# Binding an acidic patch on a thioredoxin domain

How does a small helical protein grip a surface made largely of loops and carboxylates? Acidic side chains and backbone carbonyls are well solvated, so a binder that covers them must replace the water it displaces, while also fitting the nonpolar groups among them. That is the problem posed by this site on a thioredoxin domain-containing protein from Burkholderiales.

Target sequence: MSASEPLLIACLCAAWCGTCREYEPLFDSLRVEHPDAQFAWVDIEDNDEVLGPIDVENFPTLLIARGDTPLFFGTVLPHVQTLARLVQSAAEGNLPGVREMGLEGMPARIRALRSHDV

Starting minibinder, 94 residues: QSLAAEVEELRAKPPLEAVRGVLGAALEEAERLLREADFSSEEHRERVRSFVEAAARFLRLIRERREEPGESPEDIEIRLAYINIVRRLRRALQ

In silico complex, binder last:
């Protein structure tokens, strides 16, 4: 039986977005509480290749995946409690699934970004 | 000029006036390719077509605009559309 792959928690944003700038430290603070998950802050102007065929409609937009399987994709309110609830639900297998077409491959493309690249 | 060069100019985020020129040239070249080129695959042709559609929409969106976009809902739409057209142009080269 394969070991469970770690969660990927990715926030898709852009540097010009004031809401994103305020949200980033809150996003980072949750990383400390979930050492088994991978947290990624993705500037999609610098890394637009991660999107594949997907258009982002607003910020912040969150992707949660286990391995290469998307569990959540959508715009979220920029609150740490909302993020914490989603991460907990993902860990428990309690997310209702993703309806967006074209998300396959996005987790792998995000994981492929170098971690020291901003 | 080539689509690759136009991708690089757009990634530098030039002023809106310059964006119209660069994107207009890229759109003309992409339309020419759709009419005249022998594409290696239908998938490649569709990526070029997708750029053409997005570029035309973006040029309409900014047609009368002189001011750089800020953070209003309309300006967010413009900024996101810009990210999308650069991405689609780059994919059209692949």

All structures and binding effects here are computed predictions, not measurements.

The starting design, which is the first running best, meets the target mainly through helix 4. Each mutant is made from the running best and compared with it, and an edit is carried forward only where stated.

## Helix 4 and the acidic patch

Problem 1. Binder Arg90, on helix 4, forms a salt bridge with target Asp48. What does R90H do?

Solution. The mutant is a poorer predicted binder, and it cannot be placed reliably on the target. Histidine is shorter than arginine and mostly neutral, so it probably cannot maintain the ion pair.

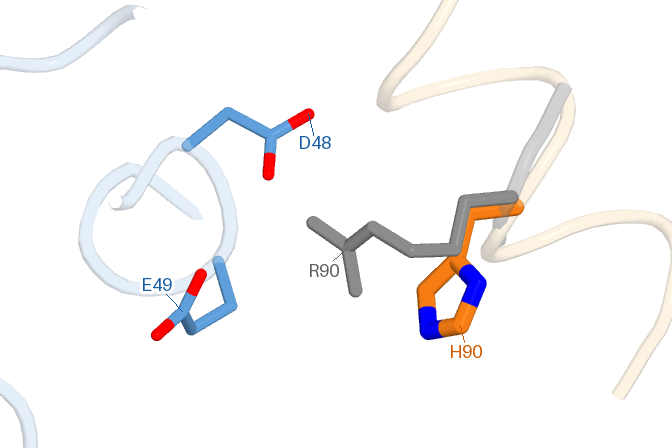
R90H laid onto the earlier pose, with the old side chain gray, the new one orange, and target Asp48 and Glu49 blue. The close-ups each come from a single predicted structure, whose polar contacts are dashed; the description keeps to bonds found in a majority of the models.

Problem 2. R90Y offers target Asp48 a hydroxyl in place of the same arginine. How does it fare?

Solution. It scores below the running best, with an uncertain pose. Tyrosine can donate a hydrogen bond, but the likely need here is positive charge.

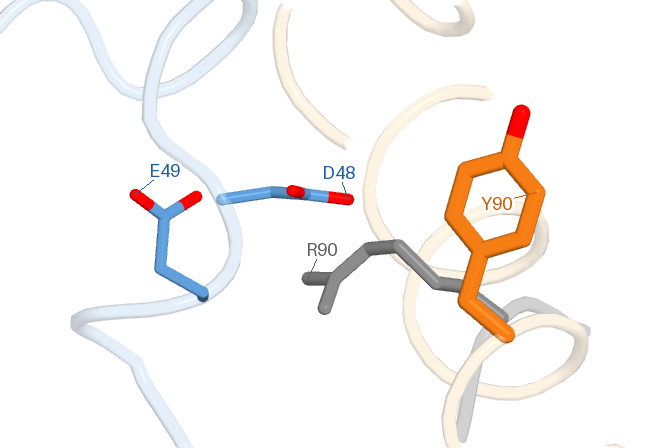
R90Y overlaid on the earlier pose, beside target Asp48 and Glu49.

Problem 3. Binder Glu77, also on helix 4, makes no lasting target contact. What follows from the charge reversal E77R?

Solution. Predicted binding is essentially unchanged. Arg77 finds no steady partner either, which suggests that extra positive charge is not automatically useful against an acidic target.

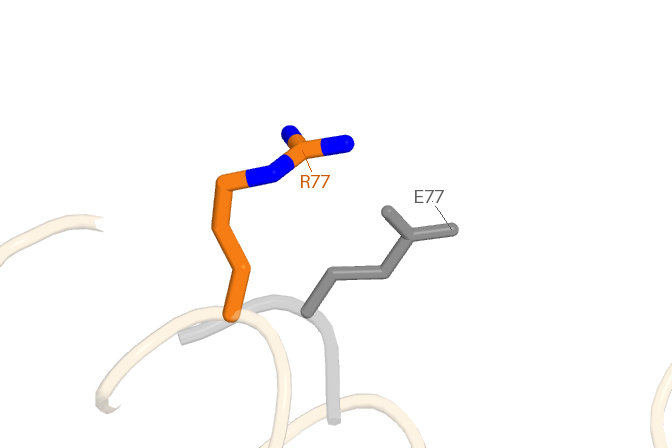
E77R, with no target residue near enough to draw.

Problem 4. Binder Arg91, near the end of helix 4, only grazes target Gly52. What is the effect of R91A?

Solution. The edit is expected to hurt, and no dependable pose emerges. So light a contact hardly explains this, though alanine may be too small to cover the nearby target loop.

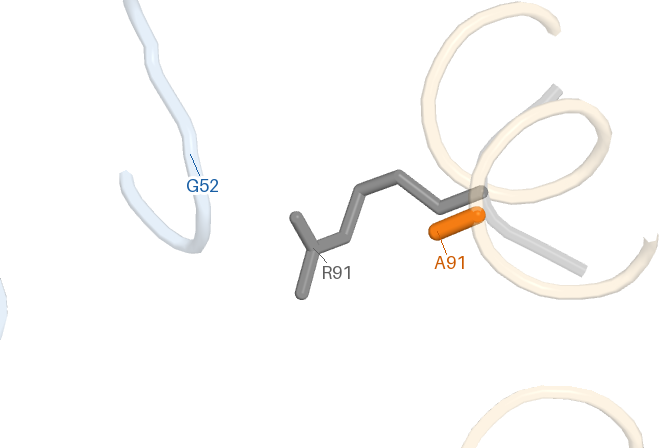
R91A overlaid on the earlier pose, near target Gly52.

Problem 5. Binder Arg88 forms a salt bridge from helix 4 to target Asp55. How does R88M compare?

Solution. The predicted effect is negative, and the binder's placement becomes doubtful. Methionine keeps much of the length but none of the charge, pointing to the lost ion pair as the cause.

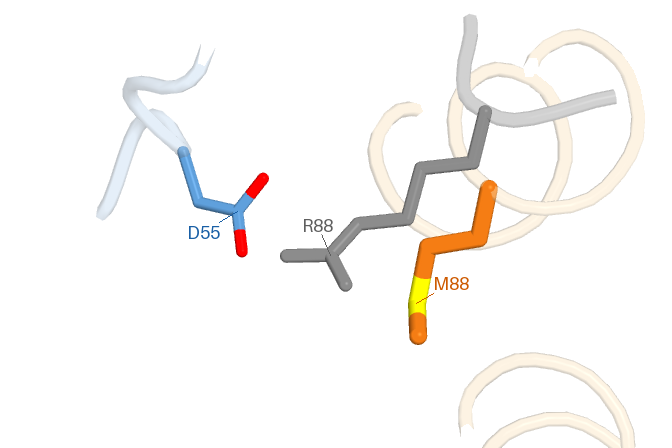
R88M beside target Asp55.

Problem 6. Neighboring binder Arg87 lies against target Asp48 and Leu51, hydrogen-bonds to the backbone of Gly52 and Ile54, and pairs with Asp55. What does R87Y do?

Solution. It is computed to be unfavorable, with no well-defined complex. A rigid phenol probably cannot replace a guanidinium group that serves backbone carbonyls and a carboxylate at once.

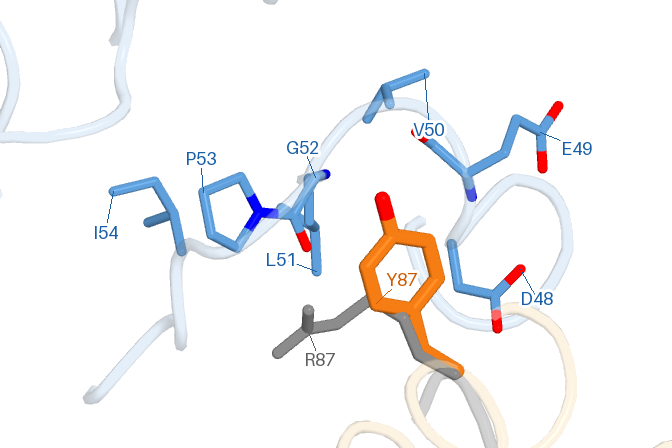
R87Y overlaid on the earlier pose, along target residues Asp48 through Ile54.

## Helix 4 from target Asp55 to Trp16

Problem 7. Binder Asn84 rests against target Asp55. What happens with N84F?

Solution. This mutant scores below the running best, and its pose is unresolved. A phenyl ring may crowd the target loop while offering its polar groups no hydrogen bond.

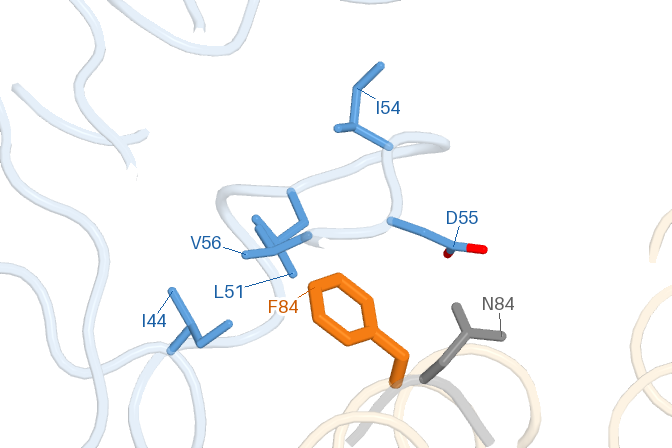
N84F overlaid on the earlier pose, among target Ile44, Leu51, Ile54, Asp55 and Val56.

Problem 8. Binder Arg79 lies against target Trp16. How does R79M fare?

Solution. It is a poorer predicted binder, without a trustworthy pose. Methionine can pack against an indole, so the arginine may contribute something more, such as a cation–π attraction.

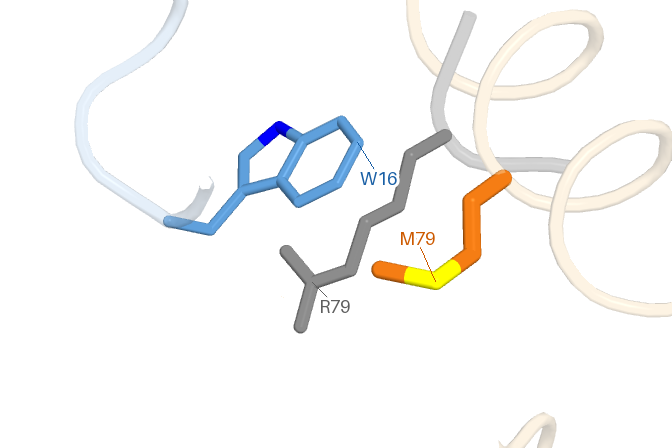
R79M next to target Trp16.

Problem 9. Binder Leu80 nestles against target Val56, Glu57, Asn58 and Phe59. What is the effect of L80K?

Solution. The edit is expected to hurt, and it leaves the binding mode unclear. Despite the nearby target Glu57, lysine probably pays to bury its charge beside the valine and phenylalanine.

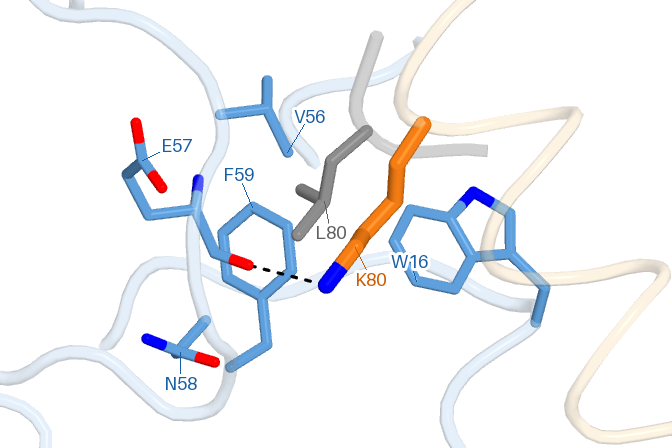
L80K with target Trp16, Val56, Glu57, Asn58 and Phe59.

## Around the rim of the interface

Problem 10. Binder Glu6, on helix 1, has no persistent target contact. What does E6K do?

Solution. The mutant is a better predicted binder and becomes the running best. Lys6 has no steady partner either, so contacts do not explain the gain. Longer-range attraction to the acidic target is possible, though E77R suggests that location would matter.

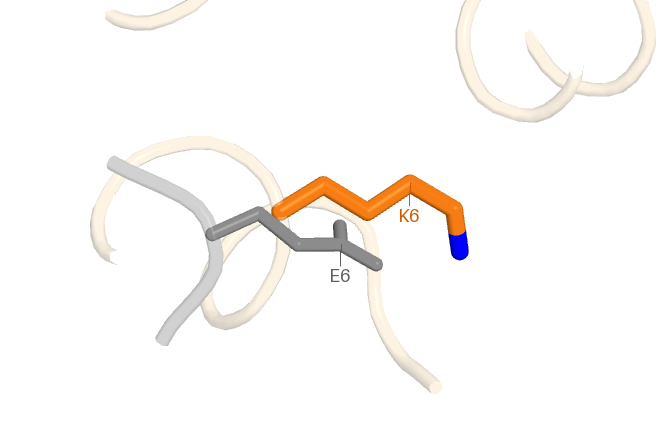
E6K, with no target residue close enough to show.

Problem 11. R79W puts an indole in place of the binder arginine that touches target Trp16. How does it compare?

Solution. The predicted effect is negative, and no reliable pose is found. Both methionine and tryptophan fall short here, consistent with a role for arginine's charge.

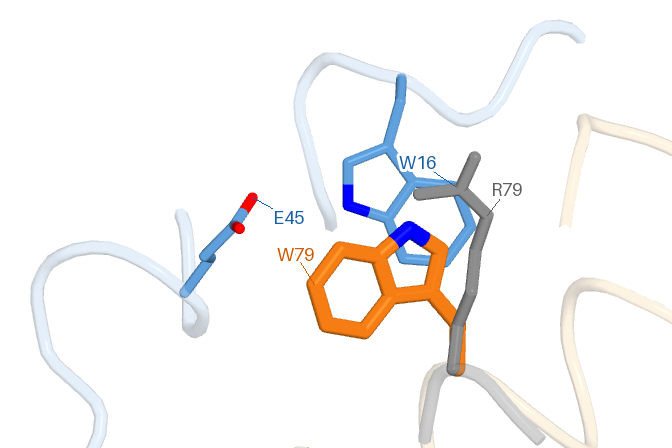
R79W near target Trp16 and Glu45.

Problem 12. Binder Tyr82, on helix 4, does not steadily touch the target. What follows from Y82R?

Solution. It scores above the running best and is carried forward with E6K. Arg82 makes no steady contact itself, but binder Arg11 now hydrogen-bonds to the backbone of target Asp46 and pairs with Glu49, while binder Lys13 settles against target Glu45. Binder Leu80 loses touch with target Asn58, as does binder Arg87 with target Asp48. The benefit seems indirect, perhaps a shift that brings helix 1 into play.

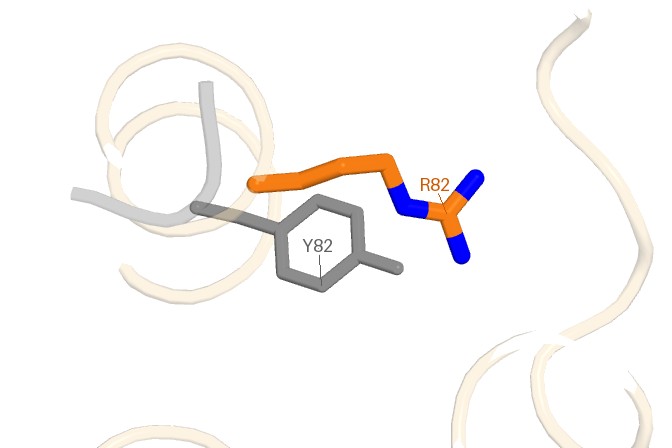
Y82R, with no target residue within drawing range.

## The target stretch from Asp48 to Asp55

Problem 13. Binder Arg87 now lies along target Leu51, Pro53, Ile54 and Asp55, hydrogen-bonds to the backbone from Gly52 to Ile54, and pairs with Asp55. What does R87Y do in this setting?

Solution. The mutant is a far poorer predicted binder and cannot be positioned with confidence. Tyrosine presumably gives up both the charge and the backbone hydrogen-bond network.

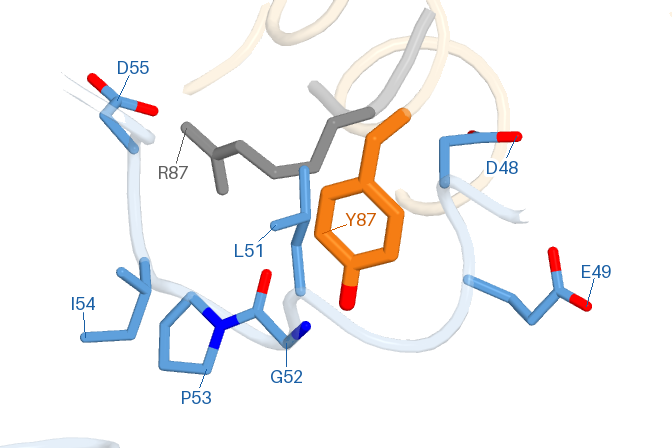
R87Y with target Asp48, Glu49 and Leu51 through Asp55.

Problem 14. Binder Arg91 now leans on target Gly52 and Pro53. How does R91H fare?

Solution. It is computed to be strongly favorable and joins E6K and Y82R in the running best. His91 touches only target Pro53. A compact ring may suit proline better than flexible arginine does, while supplying surface that alanine, tried in the starting design, lacks. The contacts alone do not explain so large a gain.

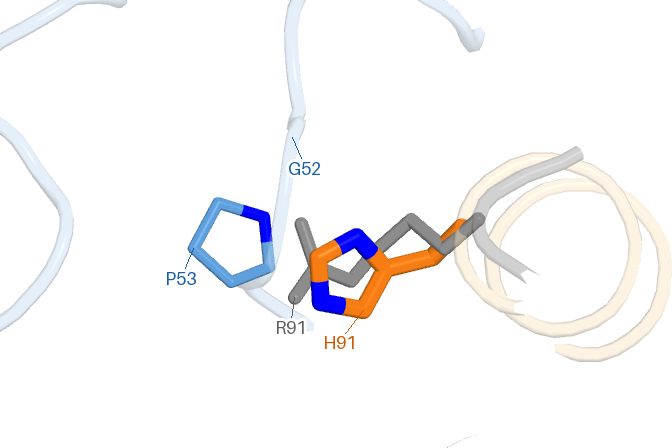
R91H beside target Gly52 and Pro53.

Problem 15. Binder Arg90 pairs with target Asp48 and now also rests on Glu49. What is the effect of R90L?

Solution. The mutant scores far below the running best, with no settled pose. Like histidine and tyrosine, leucine lacks arginine's charged tip, and it probably leaves these carboxylates uncompensated.

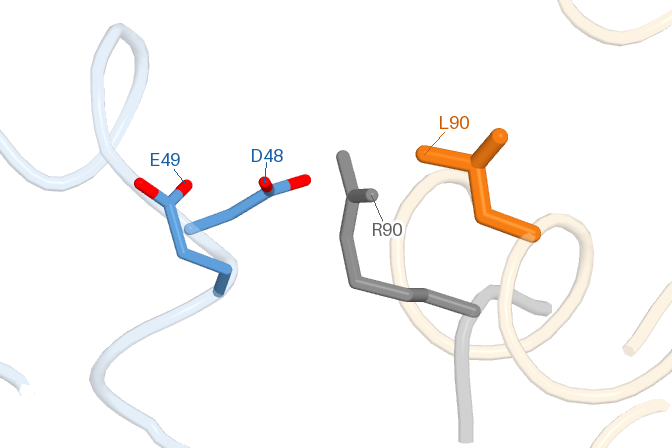
R90L beside target Asp48 and Glu49.

## The acidic patch between helices 1 and 4

Problem 16. Binder Arg11, on helix 1, touches target Asp46, hydrogen-bonds to its backbone, and forms salt bridges with Asp48 and Glu49. What does R11A do?

Solution. The predicted effect is strongly negative. Ala11 has no steady contact, and binder Leu80, Ile83 and Val86 lose their packing against target Trp16, Phe59 and Asp48, respectively. The arginine appears to help seat helix 4 as well as helix 1.

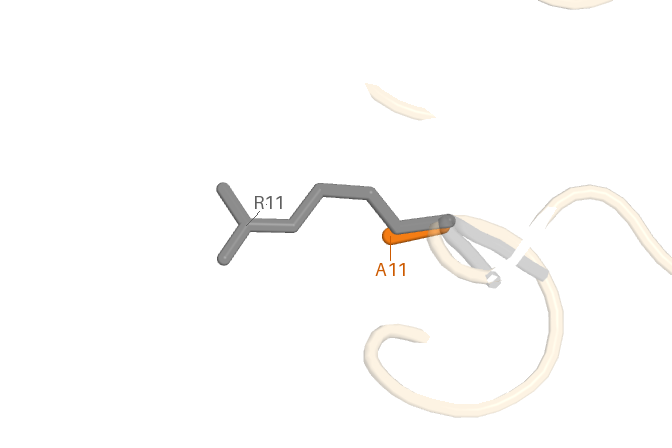
R11A, with the old binder laid onto the new pose and no target residue near enough to draw.

Problem 17. Binder Arg87 hydrogen-bonds to the backbone of target Gly52, Pro53 and Ile54 and pairs with Asp55. How does R87K compare?

Solution. It is computed to be unfavorable. Lys87 keeps the salt bridge and local packing but loses the hydrogen bond to target Gly52, and binder Val86 parts from target Asp48. Charge alone seems insufficient, probably because an ammonium group cannot span the loop as a broad guanidinium does.

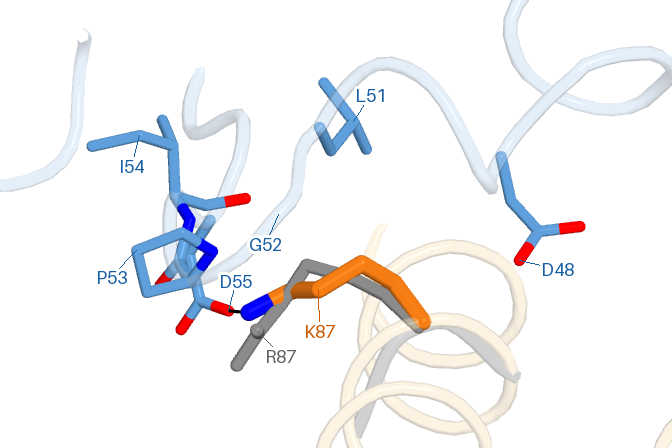
R87K with target Asp48 and Leu51 through Asp55.

Problem 18. R11Y replaces the binder arginine that engages target Asp46, Asp48 and Glu49. What happens?

Solution. The edit is expected to hurt greatly. Tyr11 touches and hydrogen-bonds to target Asp48, which binder Arg87 now also contacts. However, the arginine's salt bridges and backbone bond are gone, along with the same helix 4 packing lost in R11A. A neutral donor apparently cannot anchor this acidic cluster.

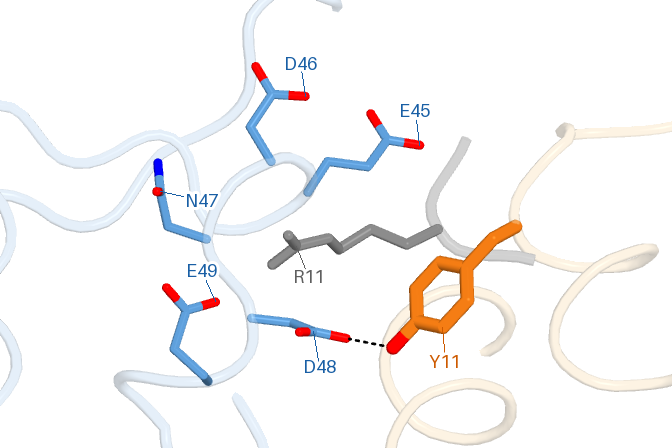
R11Y beside target residues Glu45 through Glu49.

## Beside target Trp16

Problem 19. Binder Ile76, on helix 4, sits against target Trp16. What does I76V do?

Solution. It scores about level with the running best, which keeps Ile76. Valine still reaches the target tryptophan, so isoleucine's extra carbon probably adds little.

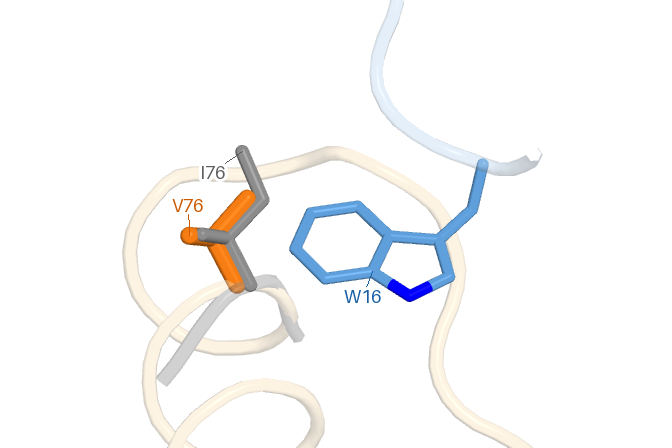
I76V next to target Trp16.

## The whole interface

The overall best design carries E6K, Y82R and R91H. It is a far better predicted binder than the start, and its interface is modelled with confidence.

Final sequence: QSLAAKVEELRAKPPLEAVRGVLGAALEEAERLLREADFSSEEHRERVRSFVEAAARFLRLIRERREEPGESPEDIEIRLARINIVRRLRHALQ

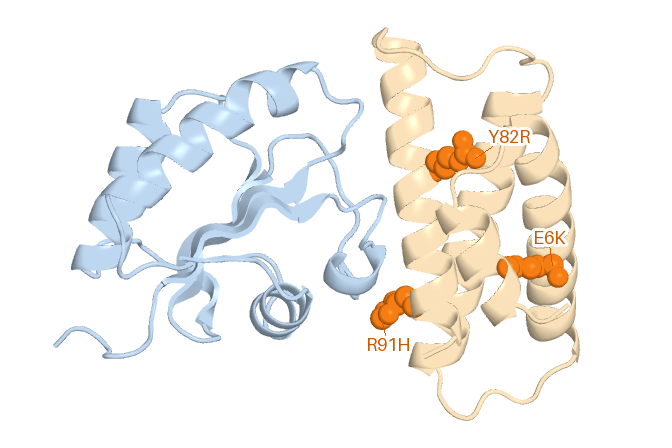
The final complex, with the target pale blue, the binder pale orange, and the side chains changed by E6K, Y82R and R91H as orange spheres.

The predictions favor arginines aimed at the target's carboxylates and exposed backbone. Binder Arg11 and Arg90 converge on target Asp48 and Glu49, binder Arg88 pairs with target Asp55, and binder Arg87 holds the target loop from Gly52 to Asp55. Every neutral replacement tried at these positions is computed to be unfavorable, as is lysine at 87. Binder Lys13 pairs with target Glu45 and Asp46, and binder Glu71 with target Arg21, but neither position is tested.

Beside this polar network, the predictions favor nonpolar packing. Binder Leu80 and the untested Ile83 cover target Val56 and Phe59, while isoleucine or valine at binder position 76 joins Arg79 against target Trp16. Binder Asn84 hydrogen-bonds to the backbone of target Val56, and histidine at binder position 91 suits target Pro53. Away from direct contact, positive residues are expected to help at binder positions 6 and 82 but make little difference at 77.

On the binder, the predictions argue against neutralizing the anchoring arginines, putting lysine at 80, placing a bulky ring at 84, trading Arg79 for a hydrophobic residue, or trimming position 91 to alanine.